Designing a nanobody against a Thermoprotei dehydrogenase

The target is a Thermoprotei protein related to the short-chain alcohol dehydrogenases, possibly a single domain of it: MVNNAGIIDYSTAEELTPERWDEVIKVDLSGQFYVIKHLLPLLKKAPWAAIVNVTSISGETGNVVAGVAYAAAKAGLIGLTKKLAIELAKYGIRVNAVAPSFVETDMTASLLSDQARRAQILSLHPLNRIARPEDVAEAIYFLANPLTAGNITGHVLNVNGGRYT

The starting nanobody, numbered sequentially along its chain: QVQLQESGGGLVQAGGSLRLSCAASGSGFIPLNMGWYRQAPGKEREFVATIRRNGSTKYADSVKGRFTISRDNAKNTVYLQMNSLKPEDTAVYYCAVMTVFPLGPFLFLSYWGQGTQVTVSS

Modelled complex:
Amino acid sequence: MVNNAGIIDYSTAEELTPERWDEVIKVDLSGQFYVIKHLLPLLKKAPWAAIVNVTSISGETGNVVAGVAYAAAKAGLIGLTKKLAIELAKYGIRVNAVAPSFVETDMTASLLSDQARRAQILSLHPLNRIARPEDVAEAIYFLANPLTAGNITGHVLNVNGGRYT
Amino acid sequence: QVQLQESGGGLVQAGGSLRLSCAASGSGFIPLNMGWYRQAPGKEREFVATIRRNGSTKYADSVKGRFTISRDNAKNTVYLQMNSLKPEDTAVYYCAVMTVFPLGPFLFLSYWGQGTQVTVSS
Repeated sequence: MVNNAGIIDYSTAEELTPERWDEVIKVDLSGQFYVIKHLLPLLKKAPWAAIVNVTSISGETGNVVAGVAYAAAKAGLIGLTKKLAIELAKYGIRVNAVAPSFVETDMTASLLSDQARRAQILSLHPLNRIARPEDVAEAIYFLANPLTAGNITGHVLNVNGGRYT
Repeated sequence: QVQLQESGGGLVQAGGSLRLSCAASGSGFIPLNMGWYRQAPGKEREFVATIRRNGSTKYADSVKGRFTISRDNAKNTVYLQMNSLKPEDTAVYYCAVMTVFPLGPFLFLSYWGQGTQVTVSS
């Protein structure tokens, strides 16, 4: 199983080098489009196809810890989602996105083992829980399925426990 | 590319049984939902049964209690055990697979098999 190949960056505008900005944009935005472009002929030939991009709360609000390049890349994915939804509708291809906040994964386990940090993260989420990978996966599946989301395209579905609305 | 190979169709007497199978092959894909649809002459293709990767199943009302769907995730193969067959079950049965390519964006595609004929004589 192939995981998301994105990178997260926490650099402030003052800290960030142009080289690091370019790297984050290339991986988290440009590379996402390159994959879609490369596979578009296959998607068009399929009896049915759909695209679900993974953006982030960082693309929706500045009140996050992620840095300026990551935020820009994730906001760019929102624009890409909306534009592709319109362009690809003639092929019956729906294009949507999920926007998670913090997700409990193996990568975040060490951060969450700190009780003060865990409490701080929880306090940001009105539902008072940290999303699991399964929460995000079910949202992606919902958007992909024509039987549940057949009239949904160009949408960004927040999976963030109410942290941003 | 994903290729689907169906087998197990044929002619059977009413009340009899058949087992259909469909193997999905290819690289870089993850089969999520696998299932069966059917199309009788002059009718639209209709849902028969589906099974998710986690084993969850759904059936059309017309086949509940008579048909059982199953899958072997290691072989990417879905099966349809059809018991107590009726003439109304006569149709071409199509394997259907929903796949995902998780390549940053999640790219979902469906594939259909070529179909296998099931004929139930009275």

All structures and binding effects described here are computed predictions, not measurements.

What does F106->P in the binder's CDR3 do to the starting design? It is predicted to be harmless. Like phenylalanine, proline makes a backbone hydrogen bond with target V52 and packs against V54 and I140, and it adds packing on target V2 and V52. The preserved contacts may explain the tie. The starting design remains the incumbent, the best so far.

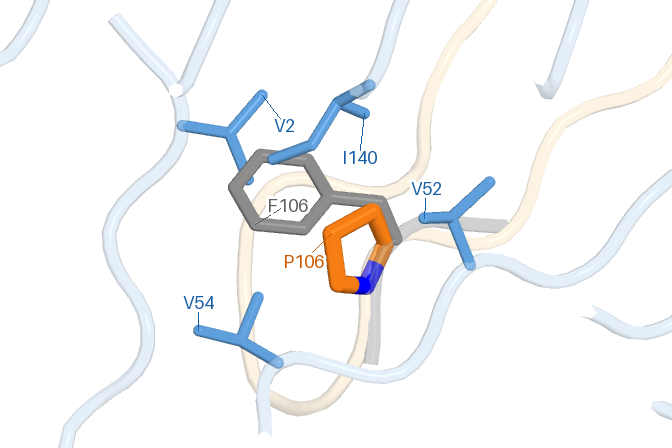
F106->P beside target V2, V52, V54 and I140, with the old side chain gray, the new one orange and target residues blue. The close-ups each come from a single predicted structure, whose polar contacts are dashed; the text follows the consensus of the predictions, so the two can differ.

How does G104->Q, also in CDR3, fare? This mutation is predicted to be harmless too, and is not kept. Glycine only grazes target Q32 and V54, whereas glutamine packs against N4 and V54. There appears to be room for a side chain here, but filling it brings no net benefit.

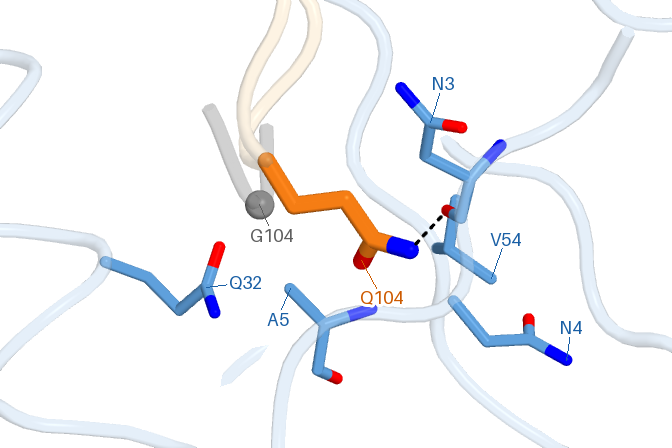
G104->Q with target N3, N4, A5, Q32 and V54.

What follows from S110->G near the end of CDR3? The variant is predicted to be helpful and becomes the incumbent. Serine packs on target W48 and hydrogen-bonds to its backbone through both side chain and main chain. Glycine retains only the main-chain bond, while binder framework residue Y37 gains contact with target L147. Glycine's flexibility may let the loop settle more comfortably, though the contacts alone do not explain the gain.

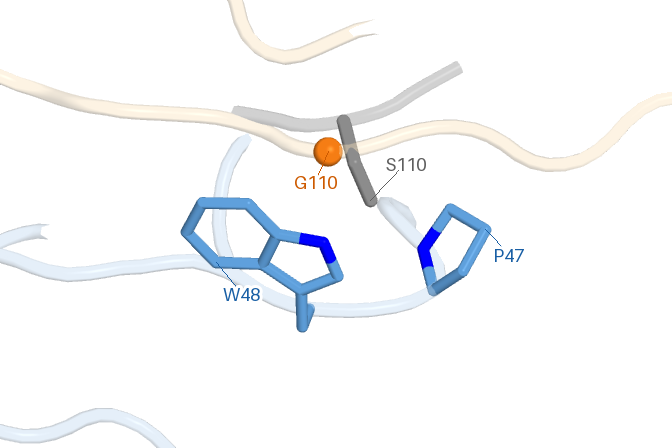
S110->G with target P47 and W48.

Does P31->V in CDR1 make a difference? It is predicted to be helpful and is carried forward. Neither residue touches the target consistently, and binder Y37 loses its contact with target L147. Any benefit is presumably indirect, perhaps from freeing a backbone that proline constrains.

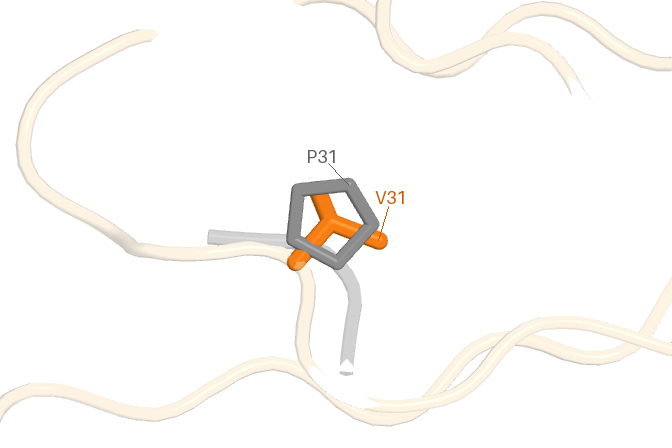
P31->V, with no target residue near enough to be drawn.

What about L103->F/G104->P/G110->N/Y111->K, all in CDR3? Together they are predicted to be harmful, so the incumbent stays. Binder residue 103 trades hydrophobic target V35 for polar N3, and P104 packs against target N3 and V54. N110 keeps the backbone bond with target W48 and adds packing on P47 and W48, while K111 loses tyrosine's faint contacts. Giving up V35 could be a cost, but no single mutation can be blamed.

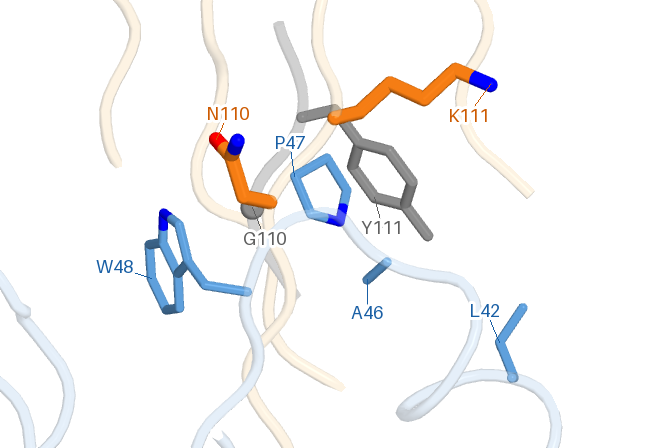
G110->N and Y111->K with target L42, A46, P47 and W48.

How does F106->P behave now that the binder carries V31 and G110? In this background it is predicted to be harmful and is dropped. Proline still bonds to the backbone of target V52 and packs on V52 and V54, but this time it misses I140, which phenylalanine reaches. That loss may account for the difference: a mutation tolerated in one design need not be tolerated in a close relative.

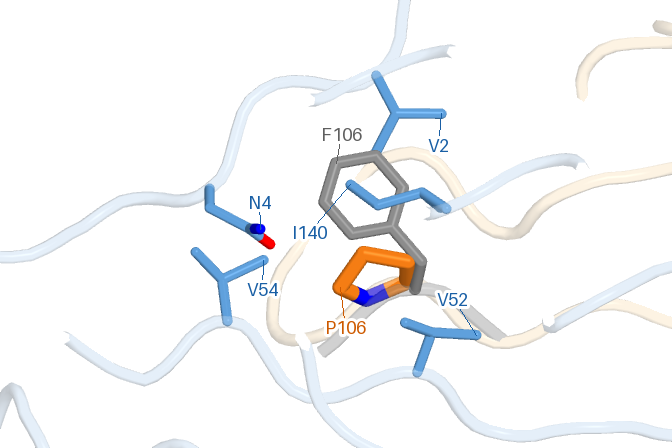
F106->P with target V2, N4, V52, V54 and I140.

What is the effect of P105->V in CDR3? The mutation is predicted to be harmful, and proline stays. Proline rests against Q32, V35 and I36 on a target helix. Valine keeps V35 and I36, reaches N53, and exchanges packing on Q32 for a hydrogen bond from its own backbone. The new bond apparently cannot make up for the fit or rigidity of the proline ring.

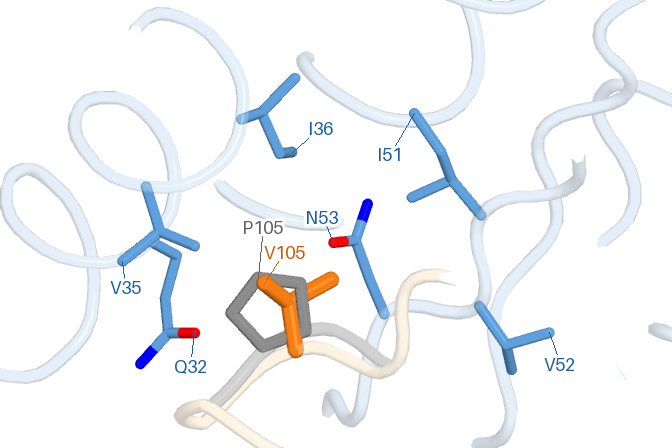
P105->V with target Q32, V35, I36, I51, V52 and N53.

And M98->V, at the start of CDR3? This variant is predicted to be harmful and is set aside. Methionine spans target W48 and Y141, whereas the shorter, branched valine reaches only W48. Although binder F108 picks up contact with Y141, a long, flexible side chain seems better suited to bridging these aromatic rings.

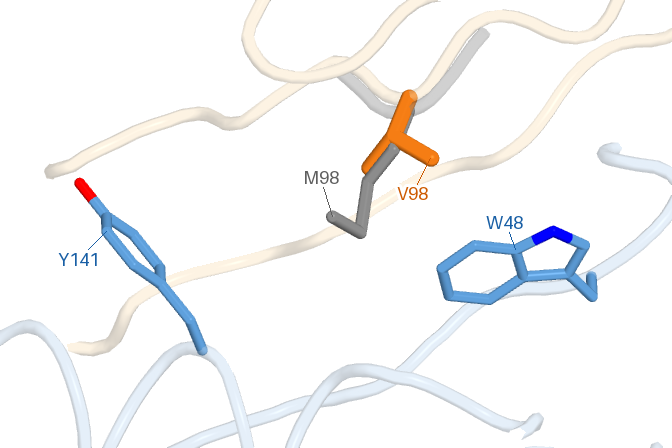
M98->V with target W48 and Y141.

Where does P105->Q leave the design? It is predicted to be very harmful, leaving the incumbent in place. Like valine, glutamine makes a backbone hydrogen bond to target Q32. It packs on Q32 and N53, but abandons V35 and I36. Since valine keeps those hydrophobic contacts and suffers less, covering that patch with a nonpolar side chain probably matters.

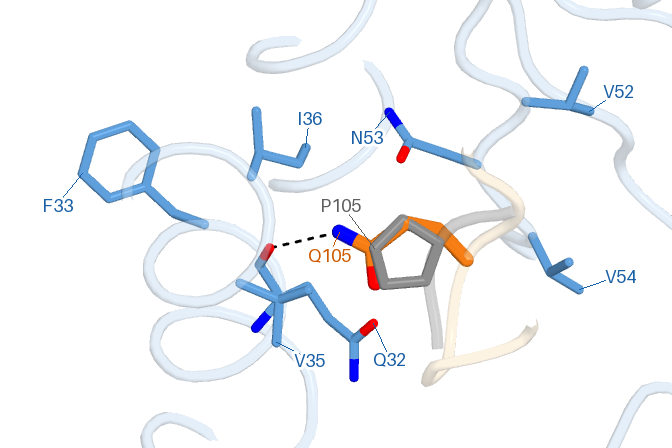
P105->Q with target Q32, F33, V35, I36, V52, N53 and V54.

What happens with R52->N/G104->W/F108->R/Y111->F, spread over CDR2 and CDR3? The combination is predicted to be very harmful and is discarded. The modelled binder finds no reliable placement, so only the old contacts can be read. Binder R52 forms a salt bridge with target E138, and F108 nestles among target W48, A50, V52, I140 and A144, while G104 and Y111 contribute little contact. Removing the salt bridge and putting a charge into a hydrophobic site are both plausible causes, but cannot be separated here.

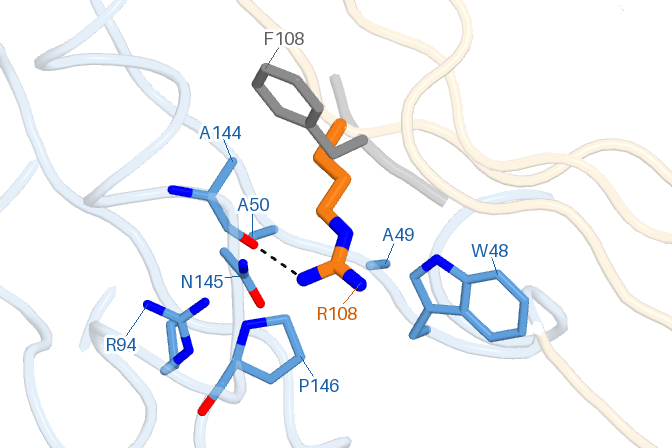
F108->R with target W48, A49, A50, R94, A144, N145 and P146.

How does G104->S compare with the incumbent? It is predicted to be harmless and is not adopted. Serine hydrogen-bonds to target N4 and Q32, which glycine merely brushes. Such polar groups can also bond to water, which may be why the new bonds yield no clear gain.

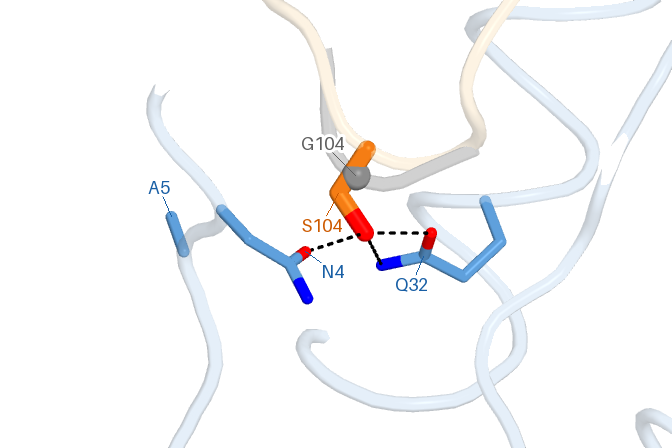
G104->S with target N4, A5 and Q32.

What comes of N33->D/F101->I/P102->D/L107->I? This set is predicted to be helpful, and the whole of it enters the incumbent. In CDR1, D33 hydrogen-bonds to and packs against target Y141, which asparagine hardly touches in the preceding design. In CDR3, I101 gives up phenylalanine's contact with target L42, D102 has no consistent partner, and I107 keeps target L39 and I51 but loses L43. A carboxylate is a good acceptor for a tyrosine hydroxyl, making D33 a plausible contributor, but the credit belongs to the group.

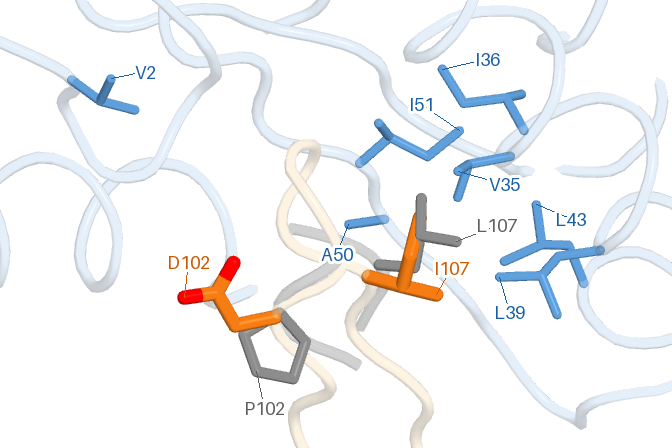
L107->I and P102->D with target V2, V35, I36, L39, L43, A50 and I51.

What does R52->S/F106->Y/I107->V/G110->K do? It is predicted to be very harmful, and none of it is kept. Binder S52 loses the salt bridge to target E138 and the packing on Y141, while the smaller V107 holds target L39 but not I51. Y106 keeps phenylalanine's contacts and adds hydrogen bonds to the backbone of target M1 and N3, and K110 adds packing on W48. The losses seem to outweigh these additions, though their individual shares are unknown.

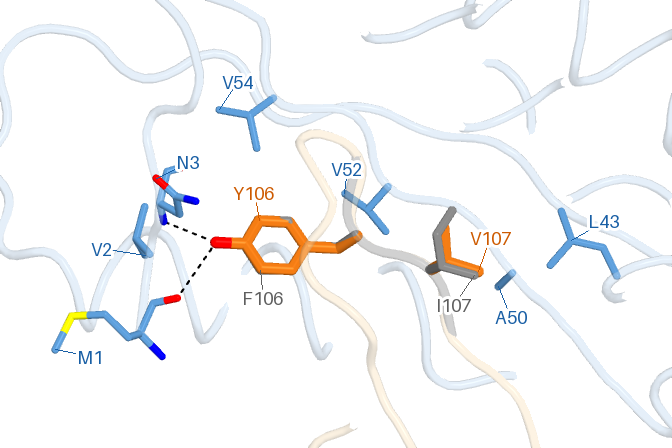
F106->Y and I107->V with target M1, V2, N3, L43, A50, V52 and V54.

Does Y111->E in CDR3 change the picture? The mutation is predicted to be harmless, and the incumbent stands. Tyrosine and glutamate both just skim target P47. Tolerance of so different a side chain suggests that this position lies at the margin of the interface.

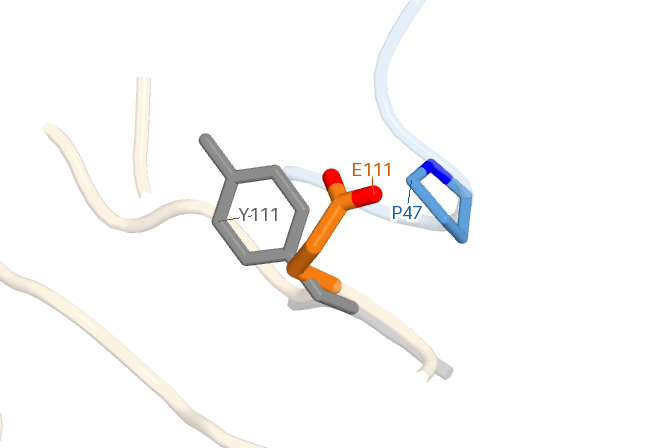
Y111->E with target P47.

What is the result of I107->Y in CDR3? The variant is predicted to be very harmful, so isoleucine stays. Tyrosine keeps target L39 and I51 and extends to V35, I36 and L43, but binder P105 loses its hold on V35 and I36. The bulky ring appears to crowd its neighbor off the helix, the same patch lost with P105->Q. More contacts for one residue need not mean a better interface.

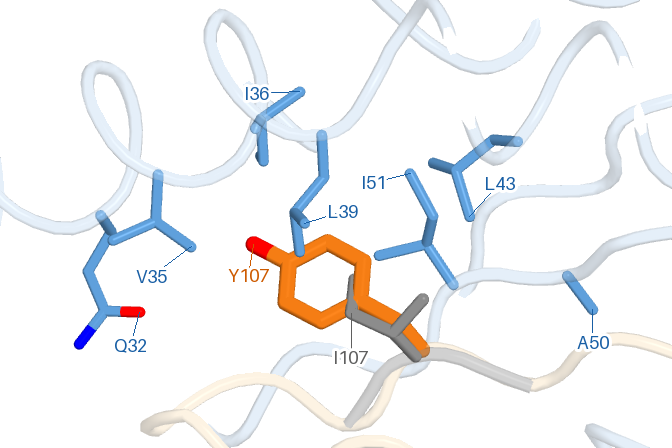
I107->Y with target Q32, V35, I36, L39, L43, A50 and I51.

How does R52->I in CDR2 turn out? It is predicted to be very harmful and is not retained. Arginine pairs with target E138 and packs against Y141, whereas isoleucine cannot form a salt bridge and scarcely reaches the tyrosine. This lone mutation suggests that arginine's charge and length matter, and that its loss could have contributed to both earlier combinations that replaced it.

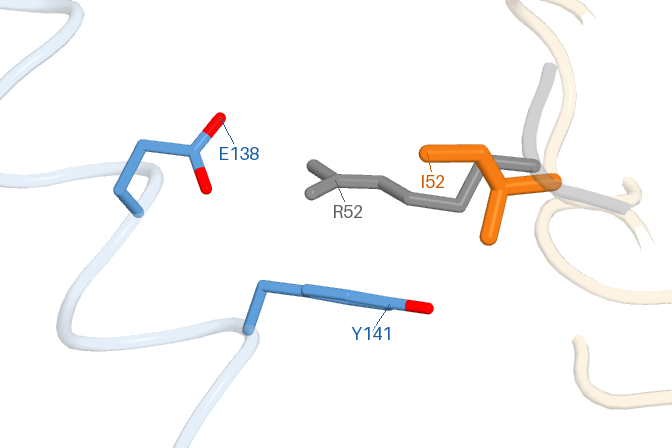
R52->I with target E138 and Y141.

The best design overall carries P31->V/N33->D/F101->I/P102->D/L107->I/S110->G. It is predicted to bind far better than the start, with a confidently modelled interface. Its sequence is: QVQLQESGGGLVQAGGSLRLSCAASGSGFIVLDMGWYRQAPGKEREFVATIRRNGSTKYADSVKGRFTISRDNAKNTVYLQMNSLKPEDTAVYYCAVMTVIDLGPFIFLGYWGQGTQVTVSS

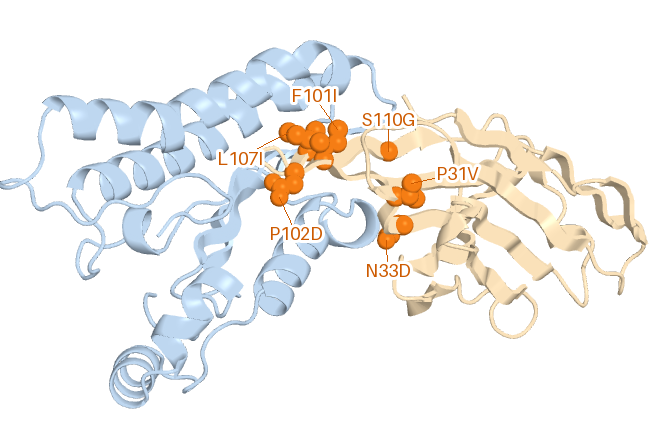
The final complex, with the target pale blue, the binder pale orange and side chains that differ from the start shown as orange spheres.

For this target, the predictions favor a CDR3 that lies along a strand and covers the hydrophobic surface beside it. Binder residues 106, 108 and 110 make backbone hydrogen bonds with target V52, A50 and W48, respectively. Phenylalanine suits 106, against target V54 and I140, and also fills the site around W48 and A144 from 108, although that position is never changed alone. Glycine is preferred to serine at 110. On the helix side, the favored binder residues are proline at 105, against target V35 and I36, and a medium-sized aliphatic residue at 107, against L39 and I51.

Around target Y141, the predictions favor a long methionine at binder 98 and an arginine at binder 52 that also pairs with E138. Aspartate at 33 and valine at 31 belong to the best design, the former supported only as part of a group. Binder positions 104 and 111 tolerate the polar residues tried singly, without gain. The changes to avoid are removing R52, shortening M98, replacing P105 (especially with a polar residue), crowding 107 with an aromatic ring, and giving up the reach from 106 to target I140.